# Fitting a nanobody to maize profilin-8

This site on profilin-8 from Zea mays poses a problem of mixed chemistry. Tryptophan, tyrosine and leucine side chains lie among polar groups at both ends of the chain, so a binder must cover greasy surface while satisfying nearby hydrogen bonds.

Target sequence: SWQAYVDEHLMCEIEGHHLTSAAIVGHDGAAWAQSTAFPEFKTEDMANIMKDFDEPGHLAPTGLFLGPTKYMVIQGEPGAVIRGKKGSGGITVKKTGQALVVGIYDEPMTPGQCNMVVERLGDYLLKQGL

Starting nanobody: EVQLVESGGGLVQPGGSLRLSCAASGFTFSRAFMSWVRQAPGKGLEWIGTIFPGGSTDYNPSLKSLVTISRDNSKNTLYLQMNSLRAEDTATYYCAAREPAVIGGIPDLKDYWGQGTTVTVSS

The two are predicted to dock like this:
Amino acid sequence: SWQAYVDEHLMCEIEGHHLTSAAIVGHDGAAWAQSTAFPEFKTEDMANIMKDFDEPGHLAPTGLFLGPTKYMVIQGEPGAVIRGKKGSGGITVKKTGQALVVGIYDEPMTPGQCNMVVERLGDYLLKQGL
Amino acid sequence: EVQLVESGGGLVQPGGSLRLSCAASGFTFSRAFMSWVRQAPGKGLEWIGTIFPGGSTDYNPSLKSLVTISRDNSKNTLYLQMNSLRAEDTATYYCAAREPAVIGGIPDLKDYWGQGTTVTVSS
Repeated sequence: SWQAYVDEHLMCEIEGHHLTSAAIVGHDGAAWAQSTAFPEFKTEDMANIMKDFDEPGHLAPTGLFLGPTKYMVIQGEPGAVIRGKKGSGGITVKKTGQALVVGIYDEPMTPGQCNMVVERLGDYLLKQGL
Repeated sequence: EVQLVESGGGLVQPGGSLRLSCAASGFTFSRAFMSWVRQAPGKGLEWIGTIFPGGSTDYNPSLKSLVTISRDNSKNTLYLQMNSLRAEDTATYYCAAREPAVIGGIPDLKDYWGQGTTVTVSS
């Protein structure tokens, strides 16, 4: 199931730490699976993320929103990865052909650890034609 | 055990319409993405379209005007509505599912196929 991917490959331990929350979301904004702590989000939140993948830089002036939570967009990989910061934590969004793989972290997990766990699953999905 | 069973095929006249069904079991249907694929006699597989858990659909551009894919999560059933049928739509129609799994801590992605249902468009 998609829930097993979230639970076992996103919420897994990495170097002694875990993501705070994670999800796999379709390009249309519908959650395929999510961890219990994943923030509520609006349809327009995912639409704005998808627009930034299509037009890199779209989110930079306004930020990345998940409901009331705002992340400052930082250097990502245009069309492939959006990265954001909020305080001691942040978010990584990896686009695949059919999905967005999303991980949210806070210290002691580092941004690099979040990127690795999120992008690893995203890359696997891309190799499977998803 | 995952099972996909197509039904609703048969003989239909050109210009007619037909709705195919795919009864599904053995997985969480509401969270799966499902596809229809067809194979005309002597031809390769042709993807018709895919429906995602949120209900959005993606179609083969050459078939988009002729087909509608829908799902009924309360009946664990996938549907293919076909309109304005032509002789070239004669084919065996398959329901397919892609189900993610974790085996021994390793991600895996399994494809399941039904046996198919045959549609013949002929006068």

Every structure here is predicted, and every effect is computed from the modelled interface, not measured. Numbering is sequential along each chain and follows no antibody scheme. Each round makes substitutions in the working design, the best nanobody so far.

## Round 1

Q: What does F33W/D108M do to the starting design?

A: The pair is predicted to be strongly deleterious. Beforehand, binder F33 in CDR1 rests against target W2 and L130, and the backbone of binder D108 in CDR3 hydrogen-bonds to target Y5. The variant cannot be placed reliably. Tryptophan may be too bulky, but neither substitution is tested alone.

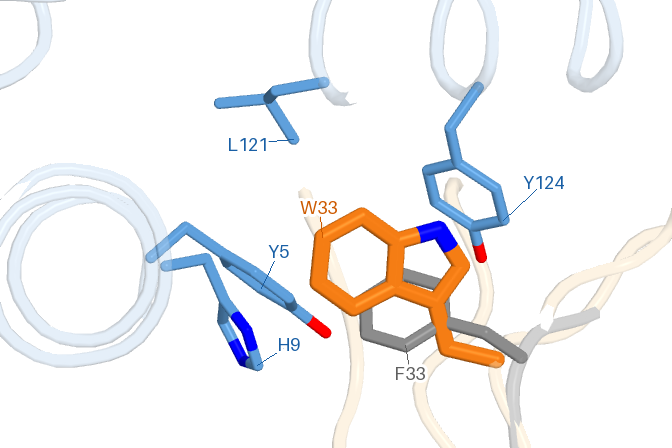
F33W near target Y5, H9, L121 and Y124, with the old binder overlaid on the new pose (old side chain gray, new orange, target blue). The close-ups each come from a single predicted structure, whose polar contacts are dashed; only those that persist from model to model count as bonds in the text.

## Round 2

Q: How does S56T/D108S fare?

A: It ranks far lower. Binder S56 in CDR2 originally hydrogen-bonds to target D28, and binder D108 to target Y5. Threonine keeps a hydroxyl, but without a dependable pose the cause remains unclear.

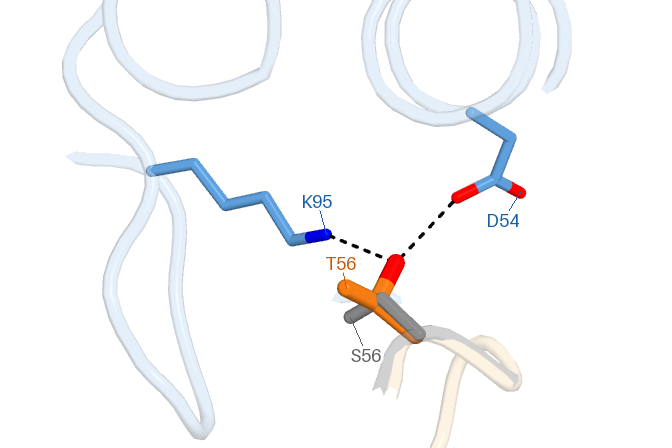
S56T near target D54 and K95, with the old binder overlaid on the new pose.

## Round 3

Q: What follows from G54W/L109F?

A: A much weaker binder is expected. Binder G54 grazes target D28 and A30, while binder L109 lies against target Q128 and L130. With aromatic rings at both positions, no convincing pose emerges, perhaps through crowding.

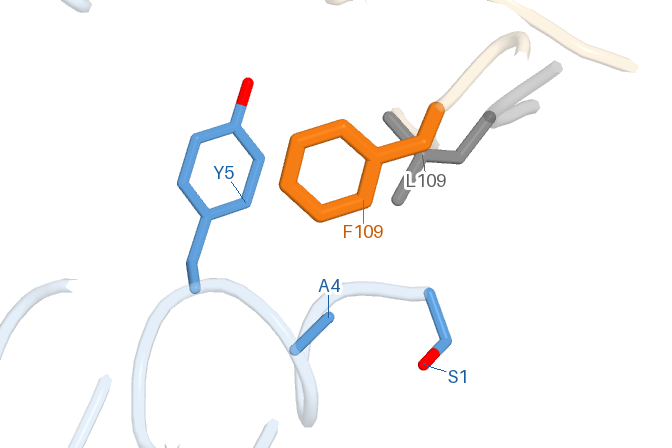
L109F near target S1, A4 and Y5, with the old binder overlaid on the new pose.

## Round 4

Q: What is the effect of V102H?

A: The modelled interface deteriorates sharply. Binder V102 nestles against A4, Y5, E8 and H9 on a target helix. Histidine leaves the placement uncertain, suggesting that a larger, polar ring suits this surface poorly.

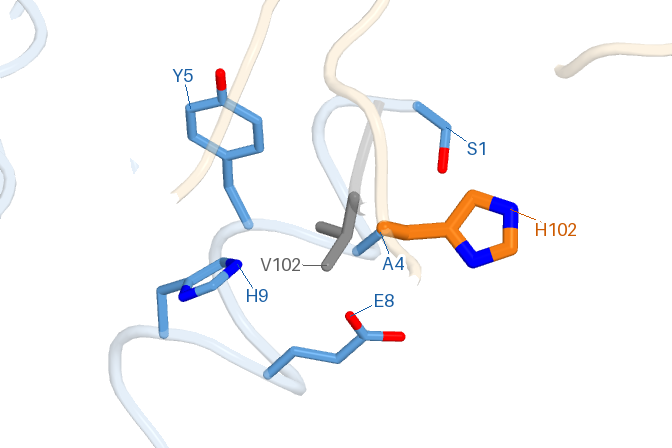
V102H with target S1, A4, Y5, E8 and H9.

## Round 5

Q: How does F33K/D108L compare?

A: It is predicted to bind far more weakly. No reliable pose shows what becomes of the contacts with target W2, L130 and Y5. Lysine's charge may be costly beside nonpolar side chains, though the leucine could also contribute.

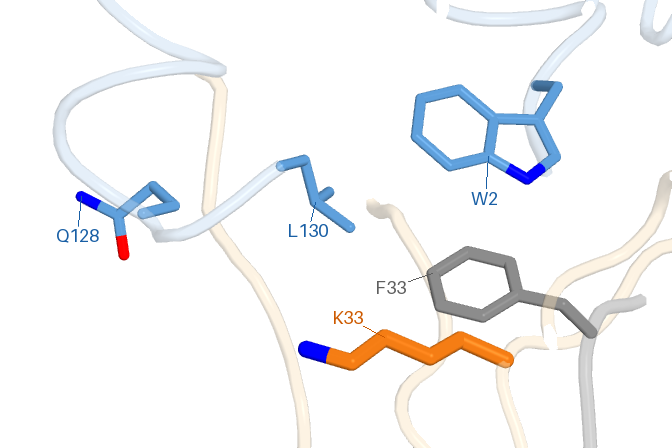
F33K with target W2, Q128 and L130.

## Round 6

Q: What happens with P53F/G54F in CDR2?

A: The variant ranks lower. Binder F53 keeps proline's contact with target W32 and adds W2, while binder F54 covers target A30, A31 and W32. New hydrogen bonds form elsewhere, but those from binder S56 to target D28 and binder E99 to target S1 disappear. The rings may gain contact by displacing other parts of the interface.

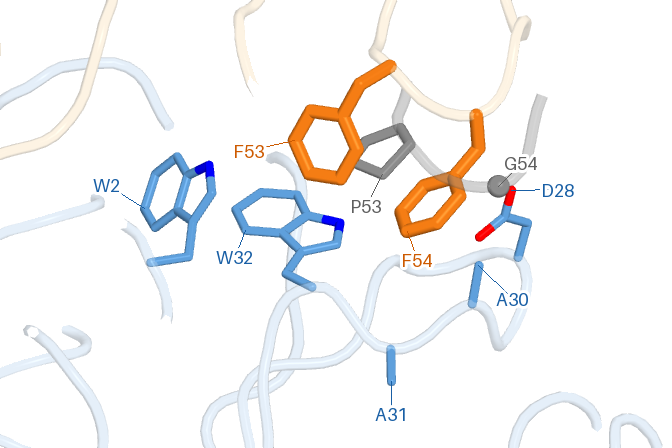
P53F/G54F with target W2, D28, A30, A31 and W32.

## Round 7

Q: Where does P53L/A101L rank?

A: It ranks lower than the working design. Binder L53 still meets target W32, and binder L101, like alanine, only brushes target S1 and Y5. Binder R31 gains hydrogen bonds, while E99 loses its bond to target S1 and V102 leaves target H9. These trades offer no clear explanation.

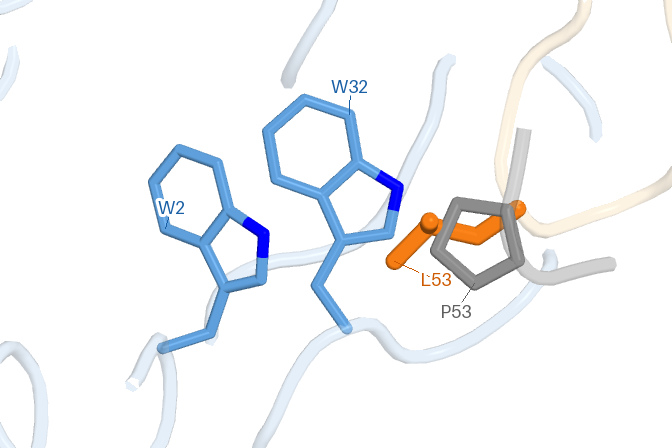
P53L with target W2 and W32.

## Round 8

Q: What does F33I/A101V do?

A: The pair is predicted to be strongly beneficial and enters the working design. Binder residue 33 shifts from target W2 and L130 to W32, while V101 remains peripheral. Target W32 also gains packing from binder F52 and a hydrogen bond to its backbone from binder R31. A smaller hydrophobic residue at 33 may let the loops settle closer, but the credit cannot be divided between the substitutions.

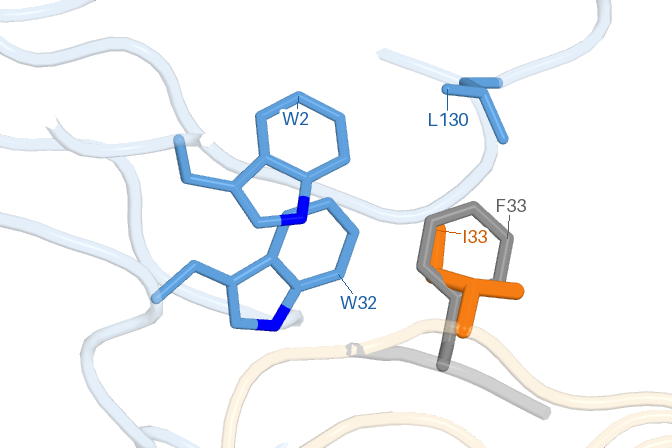
F33I with target W2, W32 and L130.

## Round 9

Q: How does the design respond to P53I/P100N?

A: The modelled interface deteriorates greatly. Binder P53 had touched target W32. Binder P100 had fitted against target S1, W2 and Y5, with a backbone-to-backbone hydrogen bond to S1. The variant has no trustworthy pose, possibly because the prolines help hold the loops in shape.

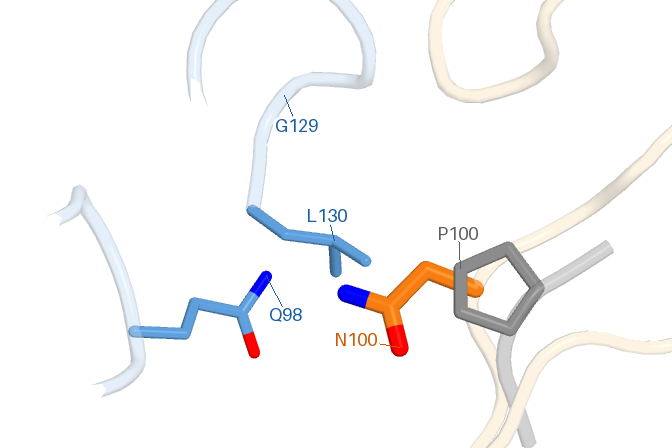
P100N near target Q98, G129 and L130, with the old binder overlaid on the new pose.

## Round 10

Q: What comes of P100V/I106Q in CDR3?

A: This variant is expected to be a much weaker binder. It docks differently: binder V100 moves to target L130, and binder residue 106, formerly skimming target H9, lands on W2 and W32. This fits an anchoring role for binder P100 without isolating it.

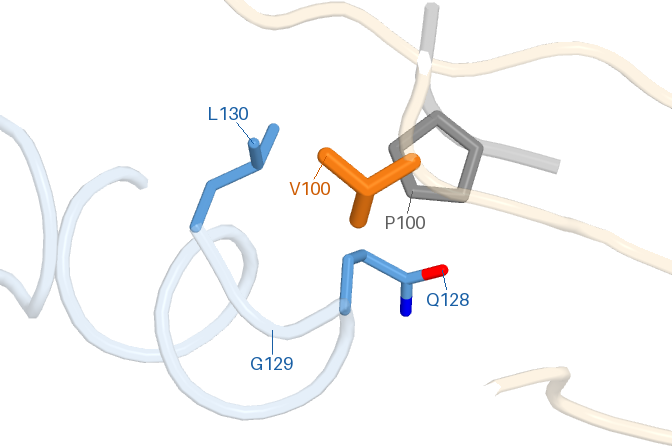
P100V near target Q128, G129 and L130, with the old binder overlaid on the new pose.

## Round 11

Q: What is the effect of R31S in CDR1?

A: The variant is predicted to bind more tightly and becomes the working design. Serine gives up arginine's hydrogen bonds to the backbone of target A31 and W32, keeps the backbone bond to target W2, and tucks against target S1. A small, uncharged residue may sit more easily beside the target's amino terminus.

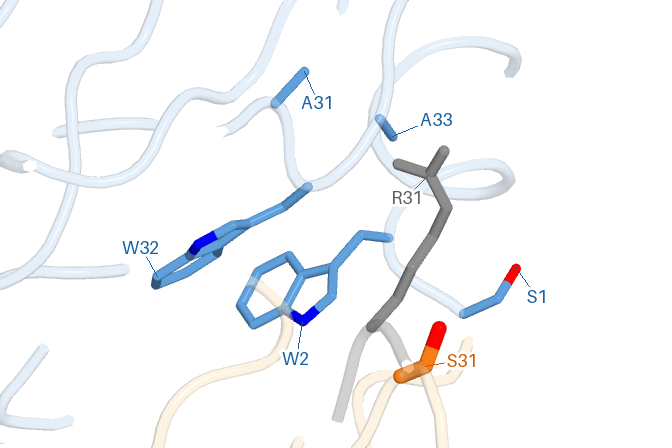
R31S with target S1, W2, A31, W32 and A33.

## Round 12

Q: How does S31A/G54H fare?

A: It is predicted to be deleterious. Alanine preserves serine's contacts with target S1 and W2. Where glycine made only glancing contact, histidine presses on target A31 and W32 and bonds to the former's backbone. Despite gains elsewhere, binder P53 loses target W32 and binder P107 loses its bond to target Y124. As in rounds 3 and 6, bulk at position 54 may be unwelcome.

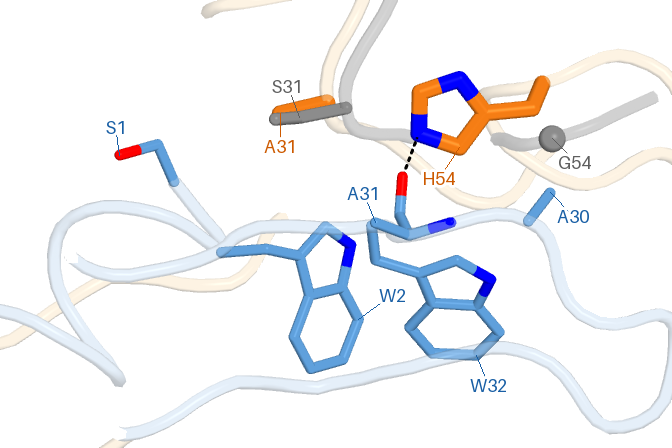
S31A/G54H with target S1, W2, A30, A31 and W32.

## Round 13

Q: What follows from D58N/D108Y?

A: The modelled interface improves slightly, and both substitutions are kept. Binder N58 in CDR2 hydrogen-bonds to target Q98, where aspartate had no steady partner, perhaps because an amide can donate as well as accept. Binder Y108 retains the backbone bond to target Y5. Binder P107 reaches target L121, and its bond to target Y124 passes to binder L109. Either substitution could supply the small gain.

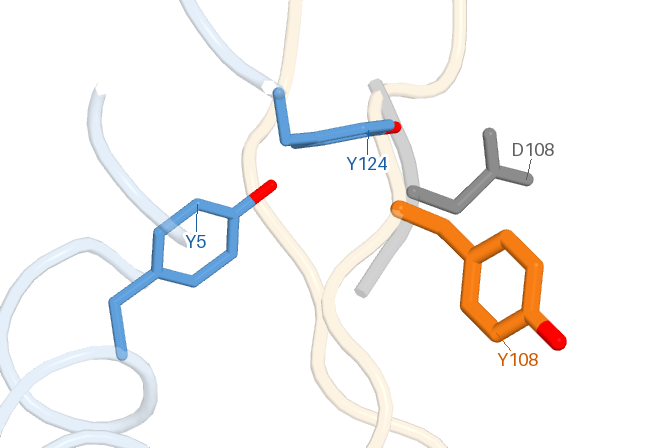
D108Y with target Y5 and Y124.

## Round 14

Q: What happens with S31I/S56K?

A: Binding is predicted to be far weaker. Binder I31 lies against target S1 and W2 and keeps its own backbone bond, but loses serine's hydrogen bond to the W2 backbone. Binder K56 meets target D28, which serine by now scarcely reaches. The missing hydroxyl or added bulk may outweigh any attraction between the charges.

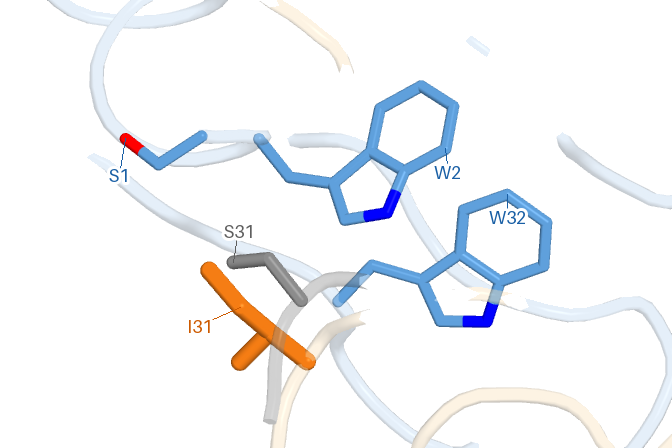
S31I with target S1, W2 and W32.

## Round 15

Q: How does R98L/P107L compare?

A: The pair is predicted to be roughly neutral and is not kept. Binder L98 loses arginine's bond to the backbone of target Q128. Binder L107 still covers target Y5, H9 and Y124, drops L121, and takes over the Y124 bond from binder L109. Contacts from binder S56 to target D28 and binder L109 to target W2 may offset the losses.

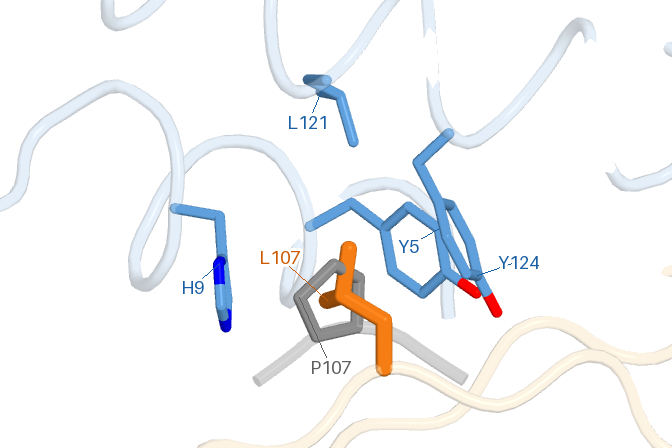
P107L with target Y5, H9, L121 and Y124.

## What this target wants

The best design comes from round 13. It carries R31S/F33I/D58N/A101V/D108Y and ranks far higher than the start, with a confidently predicted interface.

Final nanobody: EVQLVESGGGLVQPGGSLRLSCAASGFTFSSAIMSWVRQAPGKGLEWIGTIFPGGSTNYNPSLKSLVTISRDNSKNTLYLQMNSLRAEDTATYYCAAREPVVIGGIPYLKDYWGQGTTVTVSS

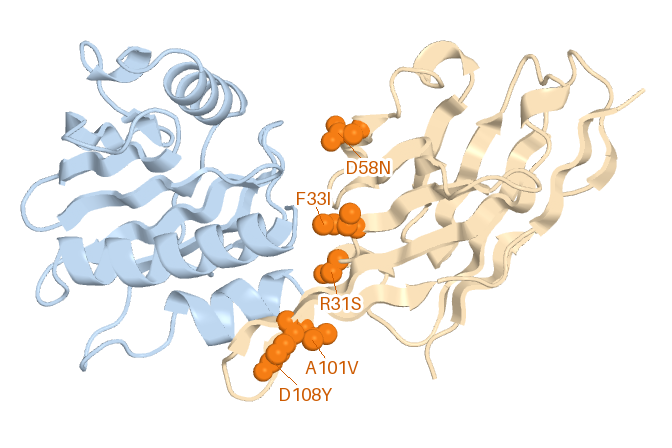
The final complex, with the target pale blue, the binder pale orange and side chains that differ from the start as orange spheres.

The predictions favor compact nonpolar CDR3 residues along the target's helices: binder P100 and V102 around target Y5, binder P107 across target H9 and Y124, and binder L109 beside target Q128 and L130. Leucine appears tolerated at 107. Binder G105 and Y108 supply backbone hydrogen bonds.

In the other loops, they favor a small, polar serine at binder position 31, the only gain shown by a lone substitution. Paired substitutions support an amide at 58, facing target Q98, and isoleucine at 33, which meets target W2 and L130 in the final model. Binder F52 and P53 cover target W32.

The predictions disfavor histidine at binder position 102. Less certainly, since these changes come in pairs, they disfavor replacing binder P53 or P100, enlarging G54 or S56, and placing tryptophan or lysine at 33.